Nanobody Mutations Against a Calidithermus Histidine Phosphatase

A glutamate sits near the end of a helix, its negative charge neighbouring a leucine and a short loop. It belongs to our target, a Calidithermus protein of the histidine phosphatase superfamily (Branch 1).

Target sequence: MAPRLLLLLWLGSVALGQGLQGPELLGELRKGGYVIYFRHAETDQSQGPLELANKDRIPADYLDCSLQRNLDARGREQALAIGRAFRELGIPVGAVLSSPYCRCRDTAELAFGRSARSDVLLGVGVTEAEMRAKLPEFRRLLSTPPAPGTNTVLVAHLGPLNYLTDRAIELEQGEAAVIRPLGERGYGLVARLEPEGWARLAAR

Starting nanobody: DVQLVESGGGLVQPGGSLRLSCAASESIFSSYTMAWYRQGPGEQRELVAVISTSGSAVYADSVKGRFTISRDNAKNMVYLLMSNLRPEDTAVYYCNRYYDGPWGQGTQVTVSS

A model of the two together, with the target as the first chain:
């Protein structure tokens, strides 16, 4: 009776992770073992109406960036600065997965030099029902330990993490959630960082 | 991976232009963000420009508005168009993958006052 109730509560909620910051967070990230979920960097908001008008015309390969809302100059600089901080601070990166949308792909590429497409990370052009149907696989991505000695990077939209957590985590553009994967036990939130926060991790 | 070859450098007067080229093997180039770096005498290598696979670019402040990075994914080529050159742009120029990769010999750019 009690063990089943505890398991249901544990499996049905975001595990309360240990909050980490500053040099302690940096020390953990250097060891690897975290999943880092980024919302894409800053975009040109004036392109929002253009993308909405084109949403049914975006080809399945997502290669035509002219039909999409793209990173602006500040967003491109944010991505570059994040990547520089990771390199300078020695934070190891293994897999880099992104939504196929240009703003996500470009954030991943400008920050980390590469990306691999993952459609589970789509958060635009889908209904709420379609989003919720993807949540089990998305939860699995957050719950899966990275390759030893590395961190997994995910670059996506507001939607996937927002829907998975019932709006408990709503990232701004360029922000990241640092997540401890717990396998079948789920995952826990460890930290939330603004784009500029990476460079400041060694300070305290 | 074997080859990353920069070319197009030379001696040019202040205010002049040059176009640098970088031929890279498919294993270095394909699916990677590419960059141009430069290194002046006694200086550390510094980033000049970065370009994603979709053509999204970022520039160092010292070259914004004067330099243009571009890429031809079909040919595995990266280019740097340098305009309004200044003596302080004198350096050996290198292309590479943005995050890591092997270094080529570079191409010398000399802007003579």

Every structure and verdict here is computed, and none has been tested by experiment. Each candidate is compared with the parent, the best design so far. Mutations are always in the nanobody, and numbering runs sequentially along each chain instead of following an antibody scheme.

1. Problem: The starting nanobody has no reliable placement on the target, so we cannot say what it touches. What do Thr33His in CDR1 and Ser56Asn in CDR2 do? Solution: Predicted affinity decreases. The placement stays uncertain, leaving no contacts to explain why.

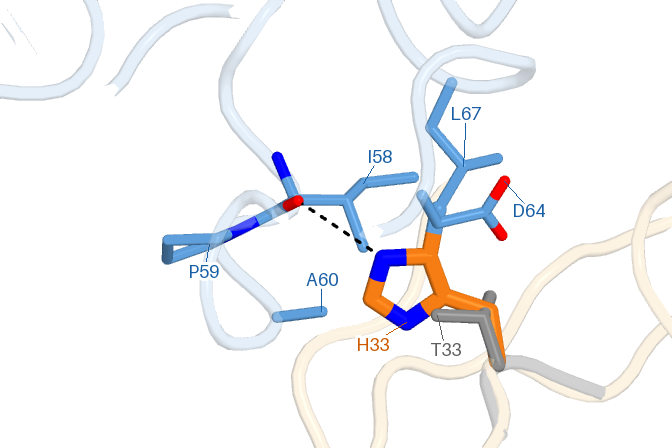
Thr33His near target Ile58, Pro59 and Asp64, with the old binder overlaid on the new pose (old side chain gray, new orange, target blue). Dashes in these pictures mark polar contacts in a single prediction; the text counts only contacts that most of the models share.

2. Problem: From the same parent, Ser56Gly removes a side chain and Tyr98Phe removes a hydroxyl in CDR3. How does this candidate compare? Solution: It is inferior by the score. It also lacks a dependable pose, and neither mutation can be singled out.

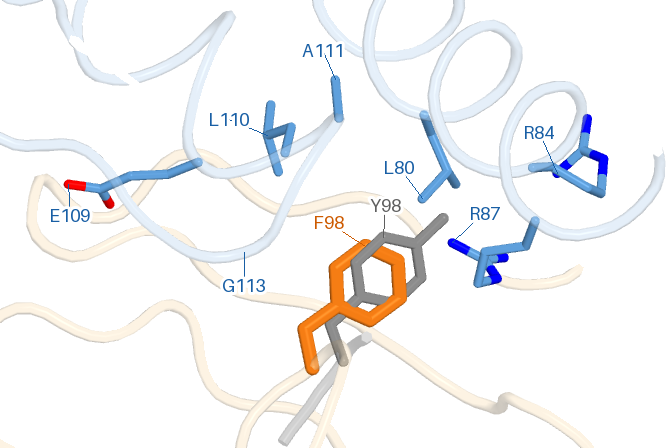
Tyr98Phe beside target Leu80, Arg87 and Leu110.

3. Problem: Still without known contacts, what follows from Ser31Thr in CDR1 with Asp100Tyr in CDR3? Solution: The candidate is expected to be a stronger binder and becomes the parent. It has a credible pose, in which Tyr100 lies against target Arg114 and hydrogen-bonds to it, while Thr31 makes no consistent contact. An aromatic ring suits arginine's flat, charged end and may contribute, though the mutations are not tested separately.

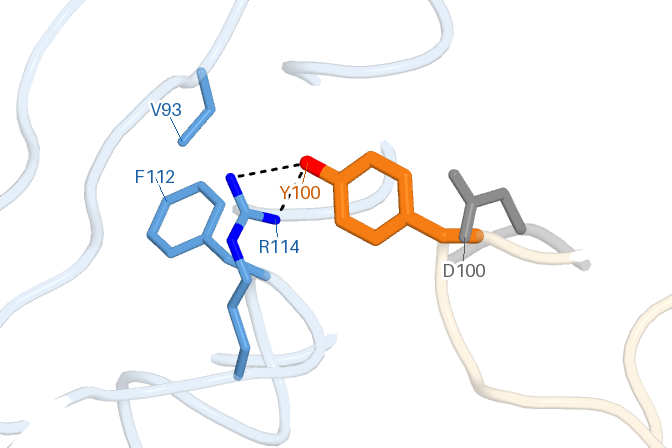
Asp100Tyr beside target Phe112 and Arg114.

4. Problem: The parent's Thr33 hydrogen-bonds to target Glu109 and rests against it and Gly113, while its Ser54 hydrogen-bonds to target Asp106. What about Thr33Lys with Ser54Tyr? Solution: Predicted affinity decreases sharply, and the pose becomes unreliable. Lysine complements glutamate in charge, but either larger side chain may crowd the helix.

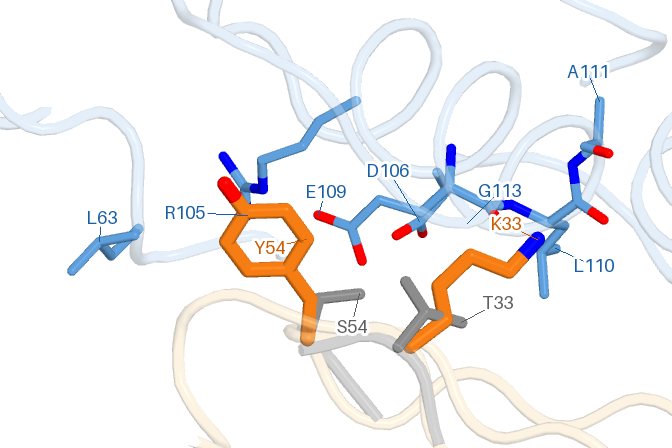
Thr33Lys and Ser54Tyr overlaid on the parent's pose, near target Asp106, Glu109 and Gly113.

5. Problem: What if Thr33Gln alone places a longer, neutral hydrogen-bonding group by target Glu109 and Gly113? Solution: We expect a much weaker binder, with no settled pose. This single mutation suggests that position 33 has little room, even for a polar side chain.

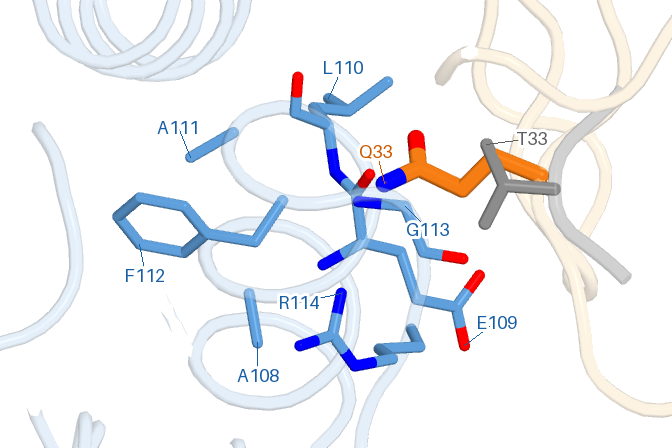
Thr33Gln overlaid on the parent's pose, near target Glu109 and Gly113.

6. Problem: Binder Val58, in CDR2, lies against target Arg76, Leu80 and Leu110, and binder Tyr100 engages target Arg114. How do Val58Leu and Tyr100Phe fare? Solution: The pair is far inferior by the score, and its placement is doubtful. Leucine may fit the patch poorly, or the missing tyrosine hydroxyl may matter.

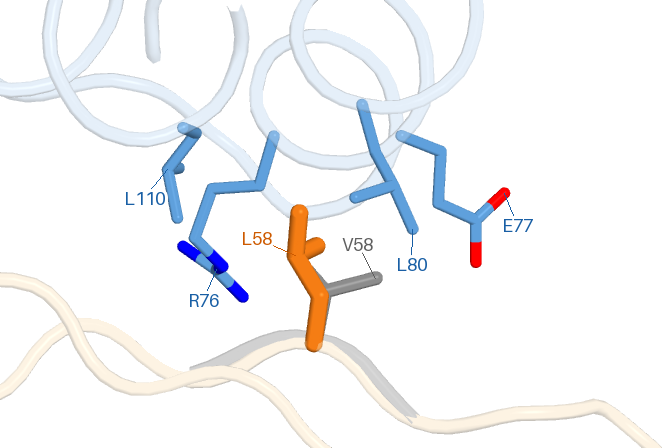
Val58Leu overlaid on the parent's pose, near target Arg76, Leu80 and Leu110.

7. Problem: Thr33His changes the residue by target Glu109, and Val58His changes the one on target Leu80 and Leu110. What do two histidines bring? Solution: A large decrease in predicted affinity, with no trustworthy pose. A ring could crowd position 33, and a polar ring may be a poor partner for leucines.

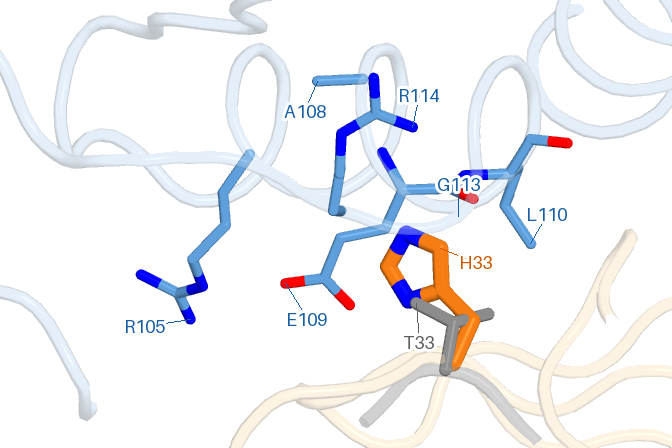
Thr33His overlaid on the parent's pose, near target Glu109 and Gly113.

8. Problem: Binder Tyr98 touches target Leu80, Arg87 and Leu110, hydrogen-bonding to Arg87 and the Leu110 backbone. What happens when Tyr98Asp joins Ser54Tyr, which replaces a partner of target Asp106? Solution: The candidate is expected to be a far weaker binder and cannot be placed reliably. Aspartate could pair with arginine but cannot cover leucines as a ring does. Ser54Tyr may be just as responsible.

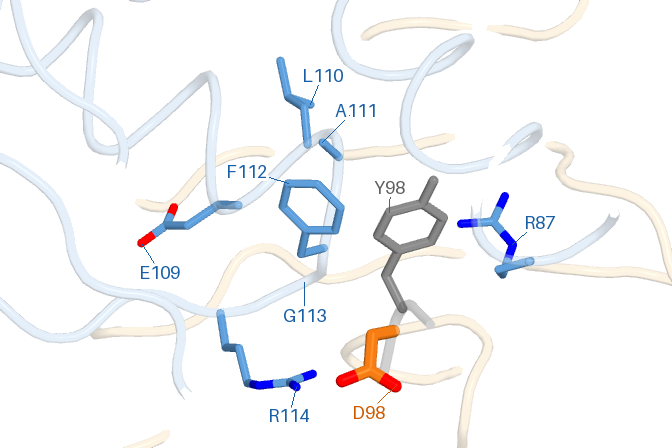
Tyr98Asp beside target Arg87 and Leu110.

9. Problem: Val58Tyr alone sets an aromatic ring where valine meets target Arg76, Leu80 and Leu110. Which way does the prediction move? Solution: Predicted affinity decreases, and the pose is no longer secure. This patch seems to prefer a compact side chain.

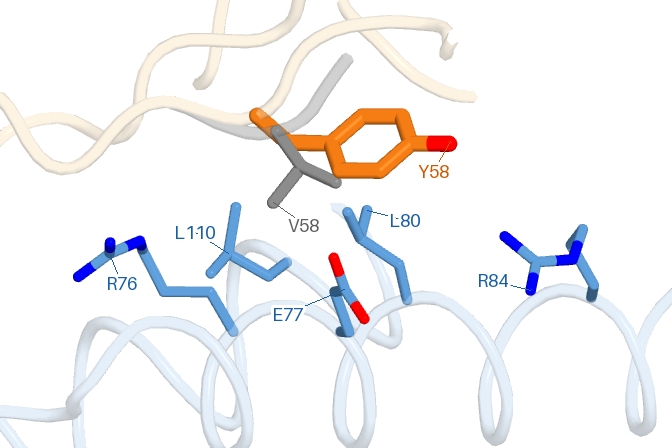
Val58Tyr beside target Arg76, Leu80 and Leu110.

10. Problem: Binder Thr53, in CDR2, rests on target Glu109 and hydrogen-bonds to it through backbone and side chain. What comes of Thr53Tyr with Val58His, at the target's leucine patch? Solution: This candidate is much inferior by the score, without a convincing pose. Tyrosine's hydroxyl probably sits too far out to replace threonine's, although His58 could also account for the loss.

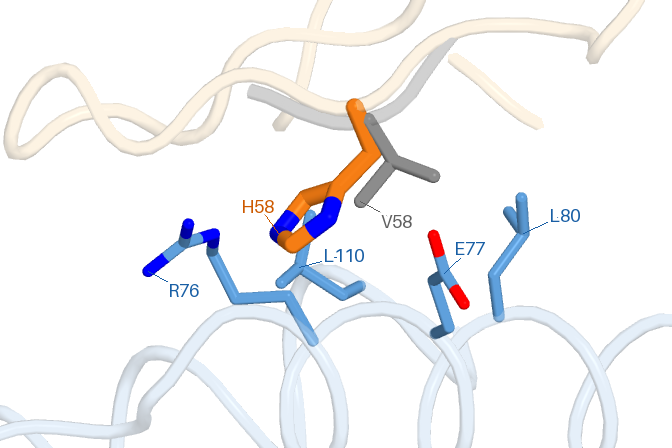
Val58His overlaid on the parent's pose, near target Arg76, Leu80 and Leu110.

11. Problem: Binder Ser56 only grazes target Arg76, Asp106 and Leu110, while binder Tyr100 lies on target Arg114. What is the effect of Ser56Arg with Tyr100Val? Solution: Predicted affinity decreases steeply, and the placement becomes uncertain. The new arginine might be repelled by target Arg76, and valine offers Arg114 neither ring nor hydroxyl.

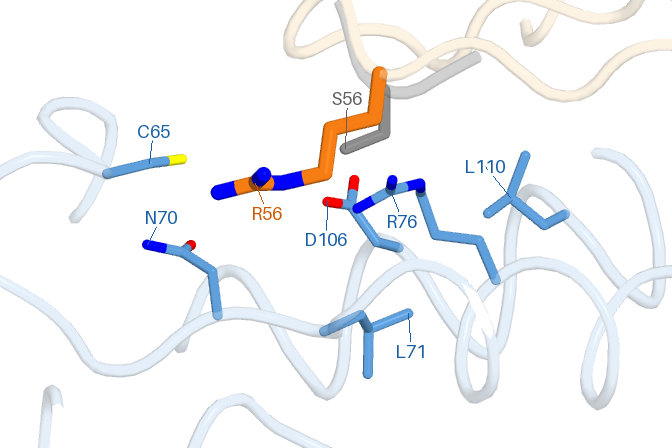
Ser56Arg overlaid on the parent's pose, near target Arg76, Asp106 and Leu110.

12. Problem: Thr53Asn alone trades the hydroxyl at target Glu109 for an amide. How does the exchange turn out? Solution: A much weaker binder is expected, with no dependable pose. Asparagine can donate hydrogen bonds too, so threonine's particular reach and shape probably matter.

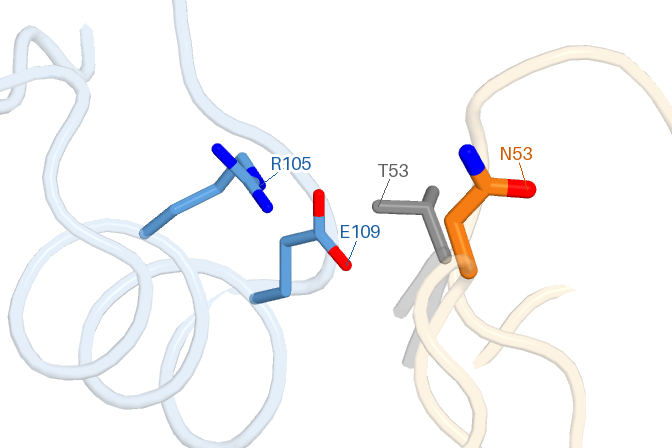
Thr53Asn beside target Arg105 and Glu109.

13. Problem: Thr33Ala removes a hydroxyl bonded to target Glu109. Ser52Thr adds a methyl to a CDR2 residue that hydrogen-bonds to target Asp106 and touches Glu109. What is the net result? Solution: The candidate is far superior by the score and becomes the parent. Ala33 still touches Glu109 and forms a backbone-to-backbone hydrogen bond with target Gly113. Thr52 keeps the Asp106 bond and nestles against target Asp106, Glu109 and Leu110. Binder Thr31 gains a backbone bond with target Ser115, and binder Tyr32 and Ser54 reach target Arg114 and Cys102, respectively. The losses include binder Lys64's salt bridge to target Glu77 and binder Tyr98's bond to target Arg87. Alanine may let the backbones approach while threonine fills a gap, but we cannot divide the credit.

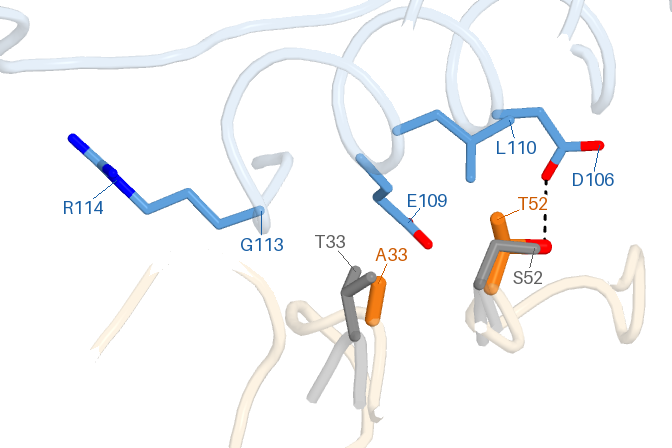
Ser52Thr and Thr33Ala beside target Asp106, Glu109, Leu110 and Gly113.

14. Problem: Binder Tyr32 leans on target Arg114. Binder Tyr100 now covers target Gly113 and Arg114, hydrogen-bonding to Arg114 and the Phe112 backbone. What do Tyr32Leu and Tyr100Asn do? Solution: Predicted affinity is about unchanged, and the parent stays. Leu32 just brushes target Glu109, Gly113 and Arg114, and Asn100 holds no consistent contact. The contacts do not explain this tolerance, but the two rings appear dispensable in this parent.

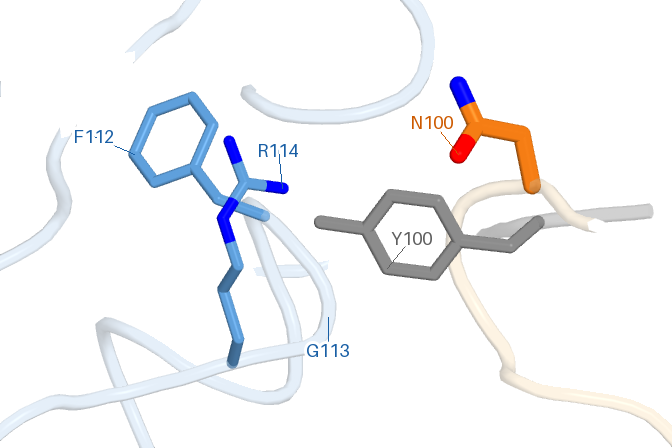
Tyr100Asn beside target Phe112, Gly113 and Arg114.

15. Problem: Binder Tyr99, in CDR3, lies across target Gly83, Arg87, Ala111 and Phe112. How does Tyr99Leu compare? Solution: Predicted affinity increases, giving a new parent. Leu99 touches only Arg87 and Phe112, and binder Ala33, Val50 and Val58 lose some packing on target Glu109 or Leu110. Fewer contacts cannot explain the gain, but a smaller nonpolar side chain may sit more comfortably here.

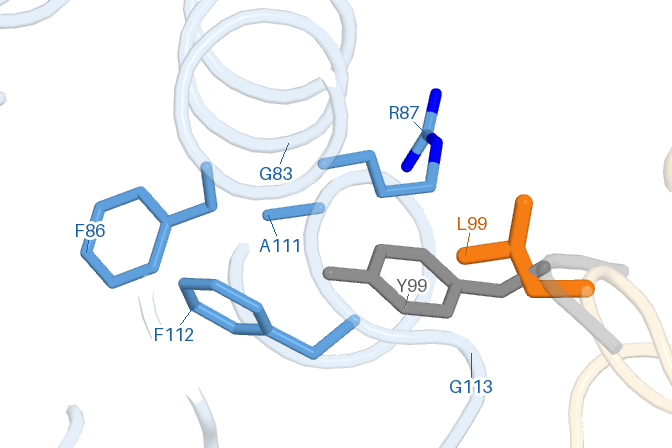
Tyr99Leu beside target Gly83, Arg87, Ala111 and Phe112.

16. Problem: Binder Leu99 rests on target Arg87 and Phe112. What does Leu99Phe, a ring without the hydroxyl, do there? Solution: The candidate is expected to be a weaker binder, so leucine stays. Phe99 regains target Gly83 and Ala111, and binder Ala33 and Tyr98 recover packing elsewhere. Since both aromatics trail leucine despite touching more, the ring itself is the likely drawback.

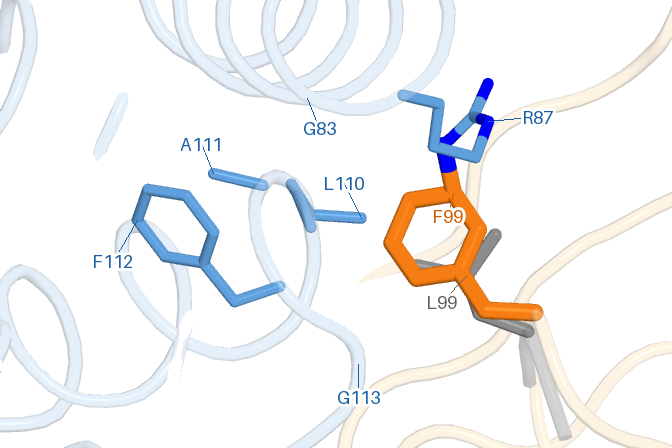
Leu99Phe beside target Gly83, Arg87, Ala111 and Phe112.

The best design is candidate 15, carrying Ser31Thr, Thr33Ala, Ser52Thr, Tyr99Leu and Asp100Tyr. It is far superior to the start by the score, and its interface is predicted with confidence.

Final nanobody: DVQLVESGGGLVQPGGSLRLSCAASESIFSTYAMAWYRQGPGEQRELVAVITTSGSAVYADSVKGRFTISRDNAKNMVYLLMSNLRPEDTAVYYCNRYLYGPWGQGTQVTVSS

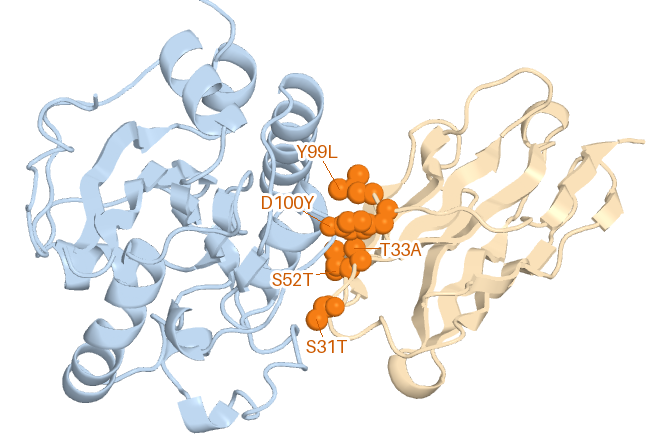
The final complex, with the target pale blue, the binder pale orange and side chains that differ from the start as orange spheres.

What does this target want? The predictions favor short hydroxyl side chains against its acidic helix face: binder Thr52 and Ser54 at target Asp106, and binder Thr53 at target Glu109. They favor alanine at binder position 33, introduced together with Thr52, where CDR1 pairs backbone to backbone with target Gly113 and Ser115.

Nonpolar packing completes the modelled interface, with binder Val58 on target Leu80, binder Tyr98 on target Leu110, and binder Leu99 on target Arg87 and Phe112. Binder Tyr32 and Tyr100 cover target Arg114, though they can be replaced together at little predicted cost.

The predictions disfavor long or bulky side chains at binder positions 33 and 58, asparagine at 53 and aromatic rings at 99. Tyrosine at 53 or 54 and aspartate at 98 also look unpromising, but each appears only alongside another mutation.